Helical minibinder variants against a Thiomicrorhabdus PilZ domain protein

The target is a PilZ domain-containing protein from Thiomicrorhabdus, possibly a single domain of a longer chain. Its binding site combines one face of a helix with neighbouring strands and loops.

Target sequence: MDTAIQLDSRVKTSRKVIVHGRNGQAEGELVDLSLKGVGVIVNRGAREGTELEAEFELPALGTFRVFHLLGKVTHRHNTGDQVYLTIAFNKLNDEDQAALEDFINYKNRLSRLNKKEFS

Starting design, a 70-residue minibinder: MEEEEREERKAEERKKDFLELLAYLLAELAFELERRAKEVKDEEERRKYRELARKVMEMIRLLLEYLNSQ

Folding the sequences together gives this model.
Amino acid sequence: MDTAIQLDSRVKTSRKVIVHGRNGQAEGELVDLSLKGVGVIVNRGAREGTELEAEFELPALGTFRVFHLLGKVTHRHNTGDQVYLTIAFNKLNDEDQAALEDFINYKNRLSRLNKKEFS
Amino acid sequence: MEEEEREERKAEERKKDFLELLAYLLAELAFELERRAKEVKDEEERRKYRELARKVMEMIRLLLEYLNSQ
């Protein structure tokens, strides 16, 4: 299992995210991702339990794909002048899950390359 | 001035996105070449796959160094 894909782990990223709420949207940074949800940093927080849609782009399944994923805030805390939110996804459809799995697999392989020049 | 800065920031985002997609595709290629090397019985073809994989991995390394310096 040491070289197997770890699809349930969180991967770190640094990509733009747009978080859509009932009363508008906020642009932020997508900083971590798993099949269960995302961590984002935004200037405007939301209470736990709030339903939000995370919109972001990732390379997956051979191309850049746009994701529009609904979820609920399950954790929040301040980080400097900003707020870190964990948004736990609602049930993913098969296509979104497969694309997220592919991206996570890629990030895990990339992490292995950075630790070793050659495997 | 503000518009010029906004357009410059968007161009940087597109370049970063393109290079990240390129790294993604190269990583897929390197993984496939390594897998083929393990499956092929002919030693000359196995060596060919390993050499190609090594070259692709070097390209990924150089690309990541560039991305990290940005």

The target's helix contributes Asp102, Tyr106, Arg109, Leu110 and Leu113. Alongside it lie the segment from Glu57 to Phe64 and a strand bearing Arg15 and Lys16. All structures and outcomes here are predicted rather than measured. Each variant is made from and compared with the parent, the best design so far.

1. F31M replaces a ring in the binder's first helix that rests against target Arg109. The variant comes out behind in the prediction, with no reliable placement on the target. A flat aromatic face may suit the arginine better than a flexible methionine does.

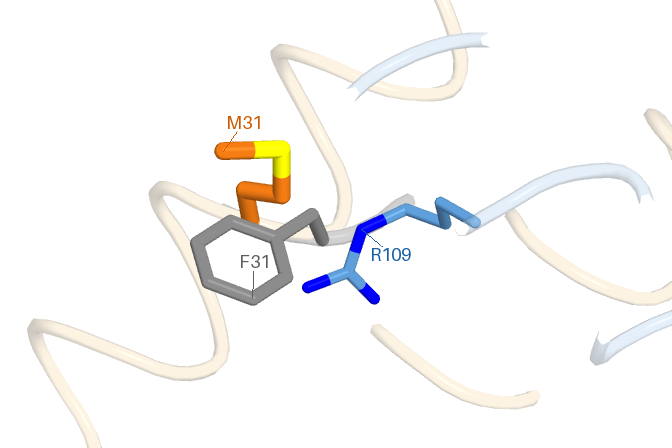
F31M beside target Arg109, with the old side chain in gray, the new one in orange and the target's residues in blue. These views use one predicted model apiece and draw its polar contacts as dashes; some don't hold up in repeat predictions, and the text doesn't count them.

2. E20M exchanges a first-helix glutamate, salt-bridged to target Arg15, for an uncharged side chain. This is predicted to be deleterious, and the binding mode becomes uncertain. The likely cost is the charge pair, which methionine cannot form.

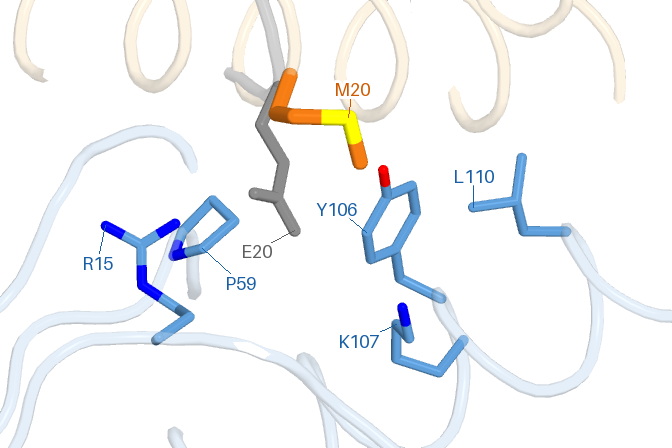
E20M laid onto the parent's pose, with target Arg15, Pro59 and Tyr106.

3. D17I alters a first-helix aspartate that pairs with target Arg15, touches Phe64 and sits near the like-charged Glu57. The predicted effect is neutral, so the parent stays. Ile17 keeps the Phe64 contact, and binder Glu13 gains a salt bridge to target Lys16. That gain and relief from repulsion may offset the lost Arg15 pairing.

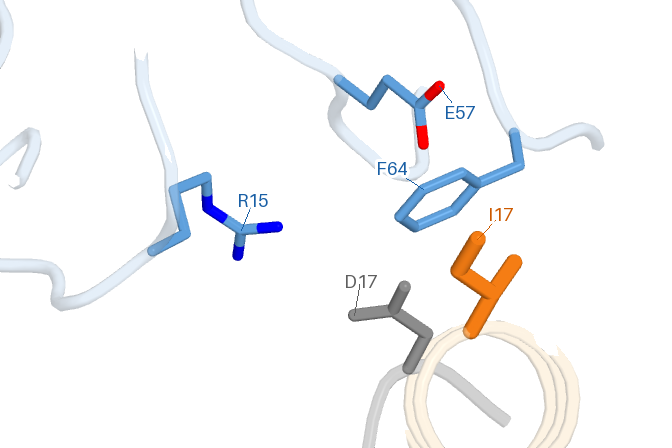
D17I with target Arg15, Glu57 and Phe64.

4. L21K+F31L changes two first-helix residues: Leu21, which lies against target Thr63 and Phe64, and Phe31, which meets target Arg109. The pair is expected to hurt, and no dependable complex emerges. Either a charge in a nonpolar contact or the loss of the ring could be responsible.

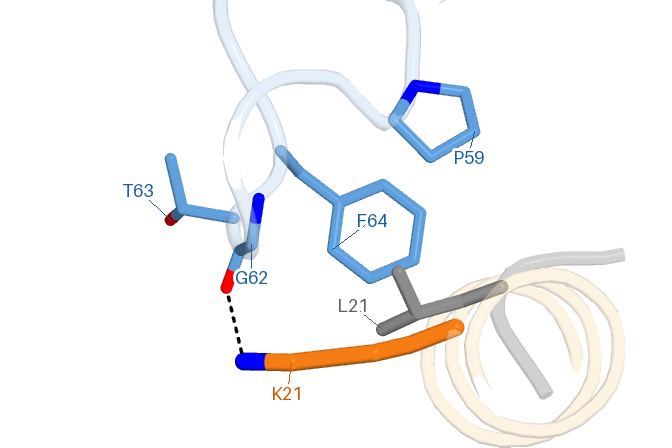
L21K with target Pro59, Gly62, Thr63 and Phe64.

5. Y24F removes the hydroxyl from Tyr24 in the binder's first helix. This tyrosine nestles among target Pro59, Ala60, Gly62, Asp102 and Tyr106, hydrogen bonding to Asp102 and the backbone of Leu61 and Gly62. The replacement is predicted to be deleterious and leaves the binder's position unresolved. Since the ring is retained, the hydroxyl's hydrogen bonds are the probable loss.

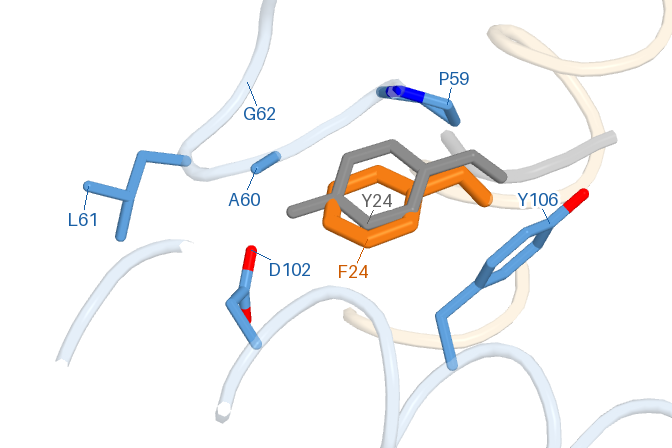
Y24F with target Pro59 to Gly62, Asp102 and Tyr106.

6. E13W+E20M replaces first-helix Glu13, which has no consistent target partner here, and Glu20, which pairs with target Arg15. The prediction puts this variant behind, without a well-defined complex. E20M is unfavorable alone and may account for the result, leaving the tryptophan's effect unknown.

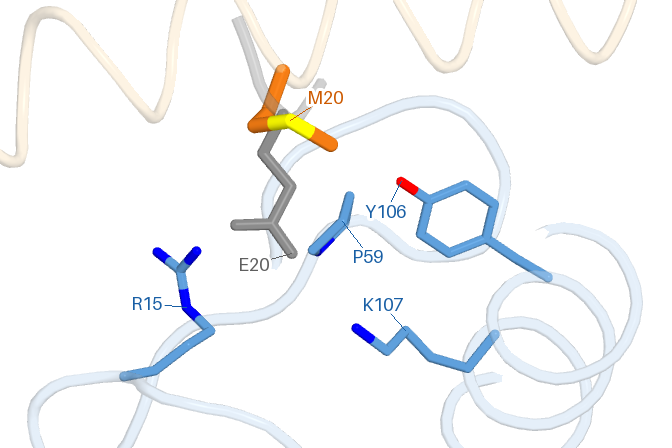
E20M laid onto the parent's pose, with target Arg15, Pro59, Tyr106 and Lys107.

7. A27V enlarges a first-helix alanine that touches target Tyr106. It is predicted to be beneficial, and the variant becomes the parent. Val27 reaches target Arg109 as well as Tyr106, while binder Glu13 picks up a salt bridge to target Lys16. The branched side chain probably fills space against the target helix that alanine leaves open.

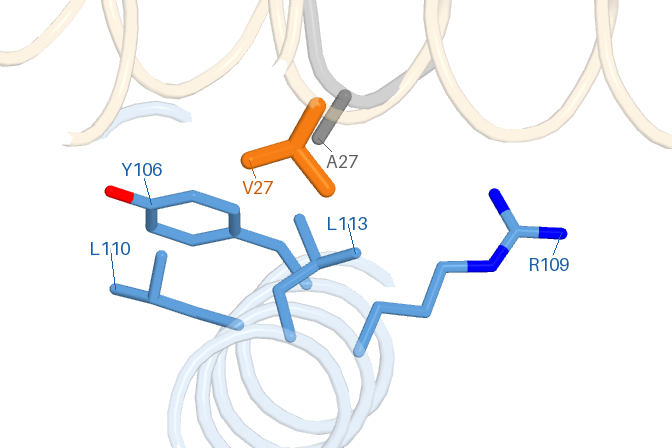
A27V with target Tyr106, Arg109, Leu110 and Leu113.

8. L64E puts an acid in the binder's second helix, where leucine contacts target Leu110. The variant comes out ahead in the prediction and is carried forward. Binder Glu64 still lies against Leu110, so the contacts do not explain the gain. Glutamate's methylene groups may preserve the packing while its charged tip suits a partly exposed edge.

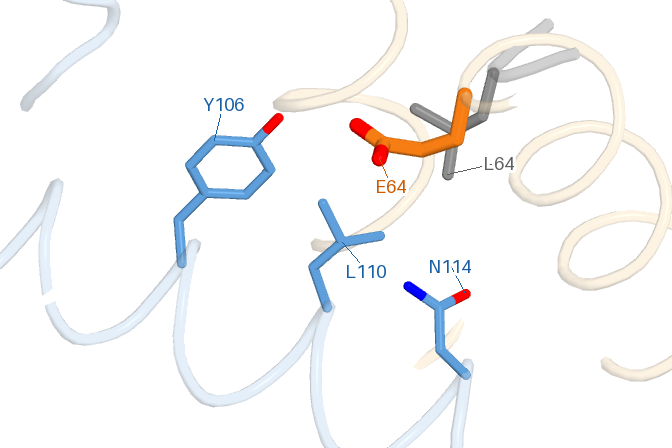
L64E with target Tyr106, Leu110 and Asn114.

9. Y24D substitutes a short acid for the binder tyrosine that links the target's Pro59 to Gly62 segment with Asp102 and Tyr106. This is expected to hurt badly, and the binder has no clear seat on the target. Aspartate presumably cannot span the pocket, and it brings negative charge toward Asp102.

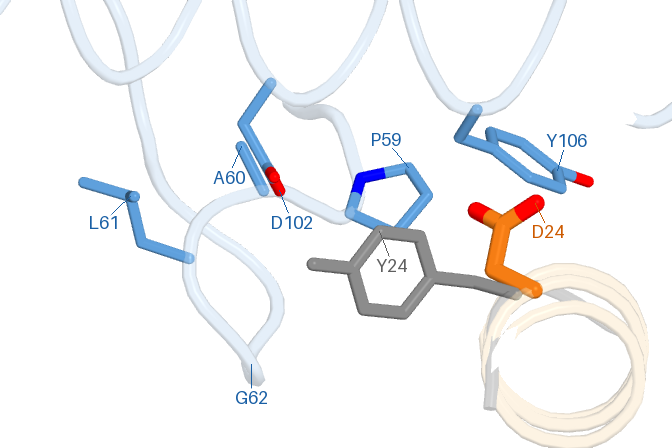
Y24D laid onto the parent's pose, with target Pro59 to Gly62, Asp102 and Tyr106.

10. D17A trims the binder aspartate that neighbours target Arg15, Glu57 and Phe64. It is predicted to be neutral and is not kept. Ala17 still touches target Phe64, although binder Leu21 no longer does. Losing the attraction to Arg15 and the repulsion from Glu57 may roughly cancel in this parent.

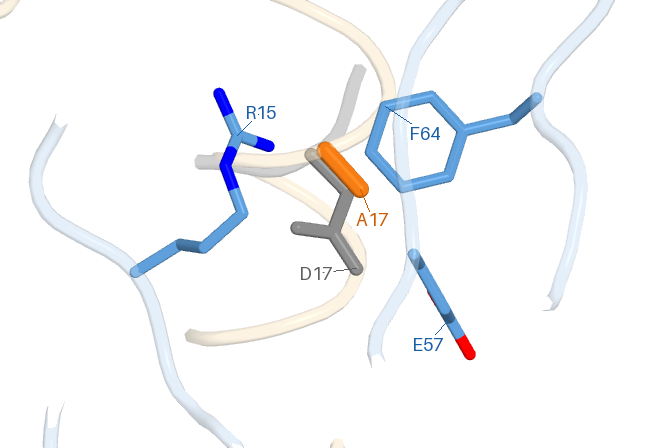
D17A with target Arg15, Glu57 and Phe64.

11. Y24V+K38L replaces the binder's pocket-filling, hydrogen-bonded tyrosine along with Lys38, a first-helix residue with no lasting target contact. The variant falls far behind in the prediction and cannot be placed reliably. The missing ring and hydroxyl are the likelier cause, though K38L is not tested separately.

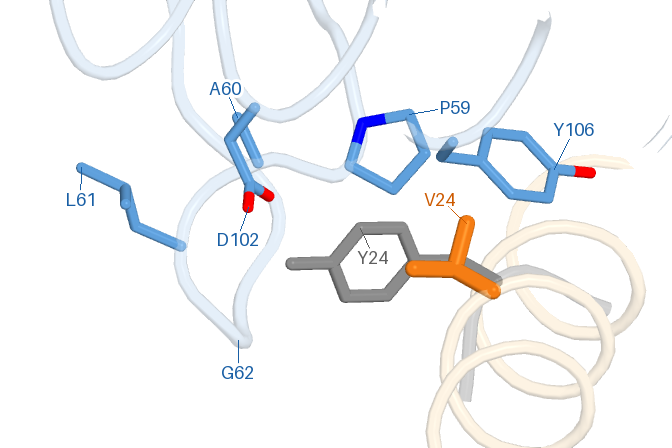
Y24V with target Pro59 to Gly62, Asp102 and Tyr106.

12. E20D+L67Y shortens a binder acid paired with target Arg15 and replaces second-helix Leu67, which makes no regular contact with the target. Together they are expected to help, and both pass into the parent. Asp20 keeps the salt bridge, while Tyr67 finds no steady partner. A shorter acid might hold the arginine with less loss of flexibility, but the contacts are unchanged and neither replacement can be credited alone.

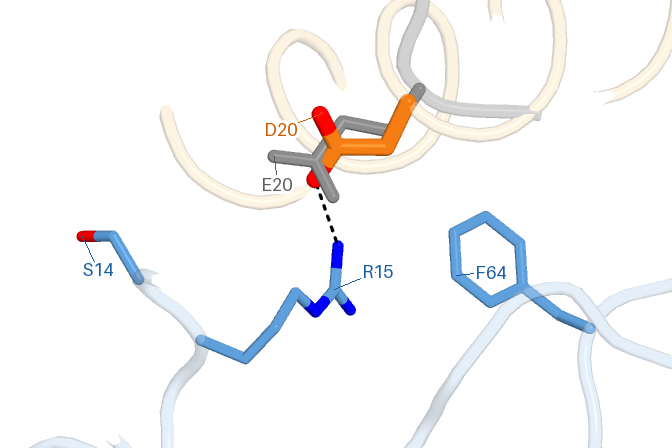
E20D with target Ser14, Arg15 and Phe64.

13. A23M lengthens a first-helix alanine that only grazes target Tyr106. The replacement is predicted to be beneficial and is retained. Met23 lies across both Tyr106 and Leu110 of the target, probably covering nonpolar surface beyond alanine's reach.

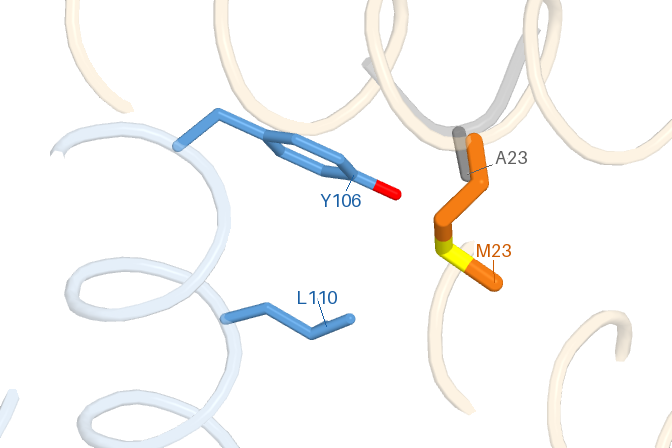
A23M with target Tyr106 and Leu110.

14. F31Y adds a hydroxyl to binder Phe31, which in this parent contacts target Arg109, Arg112 and Leu113. The variant comes out level in the prediction, so phenylalanine stays. Tyr31 keeps the Arg109 and Leu113 contacts but loses Arg112. Set beside F31M, this suggests that the aromatic ring is the useful feature.

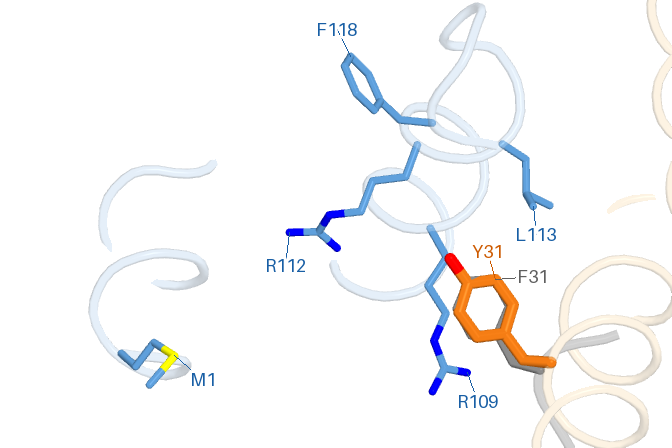
F31Y with target Arg109, Arg112, Leu113 and Phe118.

15. D17A is made again, now in a parent that has acquired E20D+L67Y and A23M. Binder Asp17 still pairs with target Arg15, touches Phe64 and lies near Glu57. This time the replacement is predicted to be deleterious. Ala17 retains only the Phe64 contact. Binder Lys16 loses its packing and backbone hydrogen bond with target Ser14, although binder Asp20 gains contact with target Pro59 and binder Glu13 is no longer close to target Glu27. Asp17's salt bridge may matter more once the acid at binder position 20 is shorter, but that is not the only difference between the two parents.

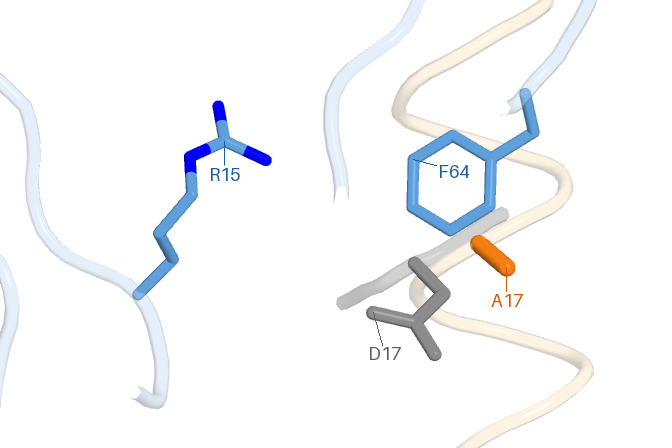
D17A with target Arg15 and Phe64.

16. E13Q+Y24W removes the charge from binder Glu13, which pairs with target Lys16 near target Glu27, and enlarges binder Tyr24, which hydrogen bonds to target Asp102 and the Leu61 and Gly62 backbone. The combination is predicted to be strongly deleterious, with no trustworthy bound arrangement. Tryptophan is probably too bulky and lacks the hydroxyl, though the lost Glu13 salt bridge may contribute.

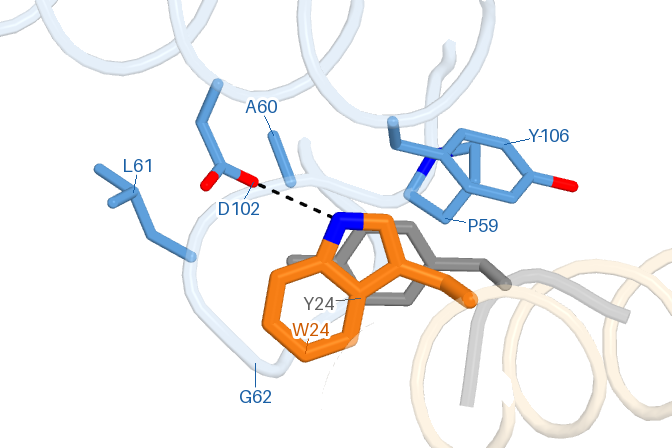
Y24W with target Pro59 to Gly62, Asp102 and Tyr106.

17. E34I puts a nonpolar side chain in place of a first-helix glutamate with no persistent target contact. The result is neutral in the prediction, and the parent is unchanged. Ile34 does not engage the target either, which likely explains the lack of effect.

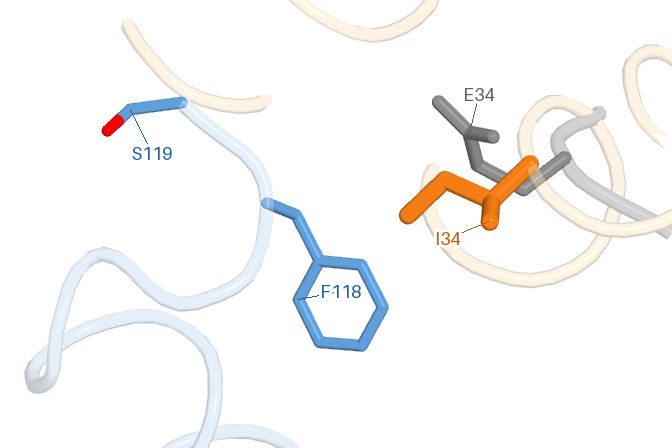
E34I with target Phe118 and Ser119.

18. R61K swaps one basic residue for another at a second-helix position without a regular target partner. It is expected to make little difference and is not adopted. Lys61 also lacks a partner, and the loss of packing between binder Lys16 and target Ser14 carries no evident cost.

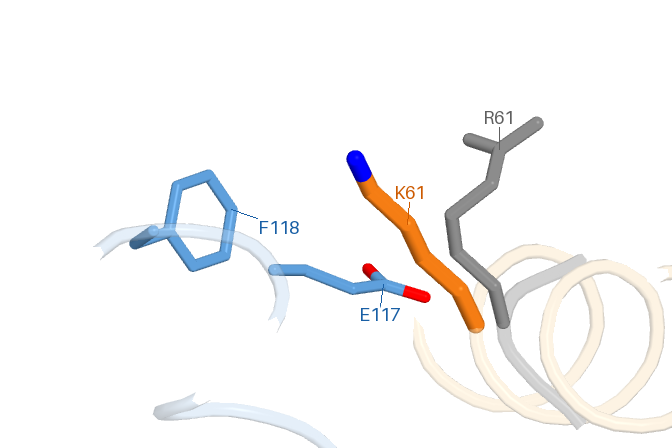
R61K with target Glu117 and Phe118.

The best design overall is variant 13, which carries E20D+A23M+A27V+L64E+L67Y and comes out far ahead of the starting design in the prediction.

Final sequence: MEEEEREERKAEERKKDFLDLLMYLLVELAFELERRAKEVKDEEERRKYRELARKVMEMIRLLEEYYNSQ

Its interface is modelled with confidence, and the first helix supplies most of it. From the second helix, binder Met57 rests on target Leu113 and Phe118, and binder Glu64 now hydrogen bonds to target Asn114.

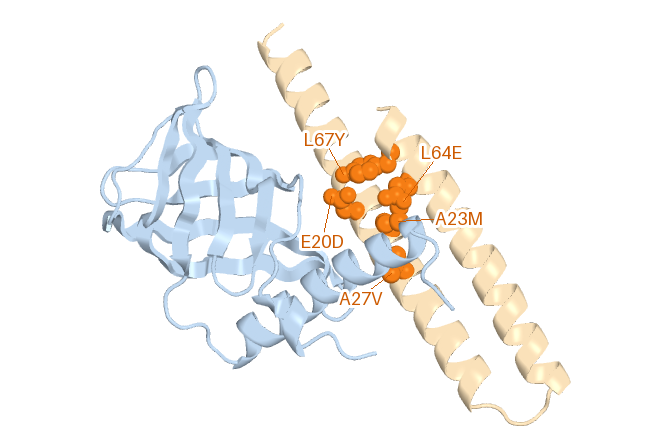
The final complex, with the target in pale blue, the binder in pale orange and side chains that differ from the start as orange spheres.

The predictions favor a binder anchored by tyrosine at position 24, with its ring between the target's Pro59 to Gly62 segment and Tyr106, and its hydroxyl available to Asp102 and the loop backbone. Against the target helix they favor methionine at binder position 23 and valine at 27 over alanine, plus phenylalanine or tyrosine at 31. Glutamate is preferred to leucine at binder position 64. On the strand side, they favor an acid at binder position 20 to meet target Arg15, supported in the final design by Asp17. Binder Leu21 is worth keeping against target Thr63 and Phe64, although it is only replaced as part of a pair. Replacements at binder positions 34 and 61, outside the steady interface, bring no predicted gain. The changes to avoid are replacing Tyr24, giving up the ring at 31 and removing the charge at 20, or at 17 in the final design.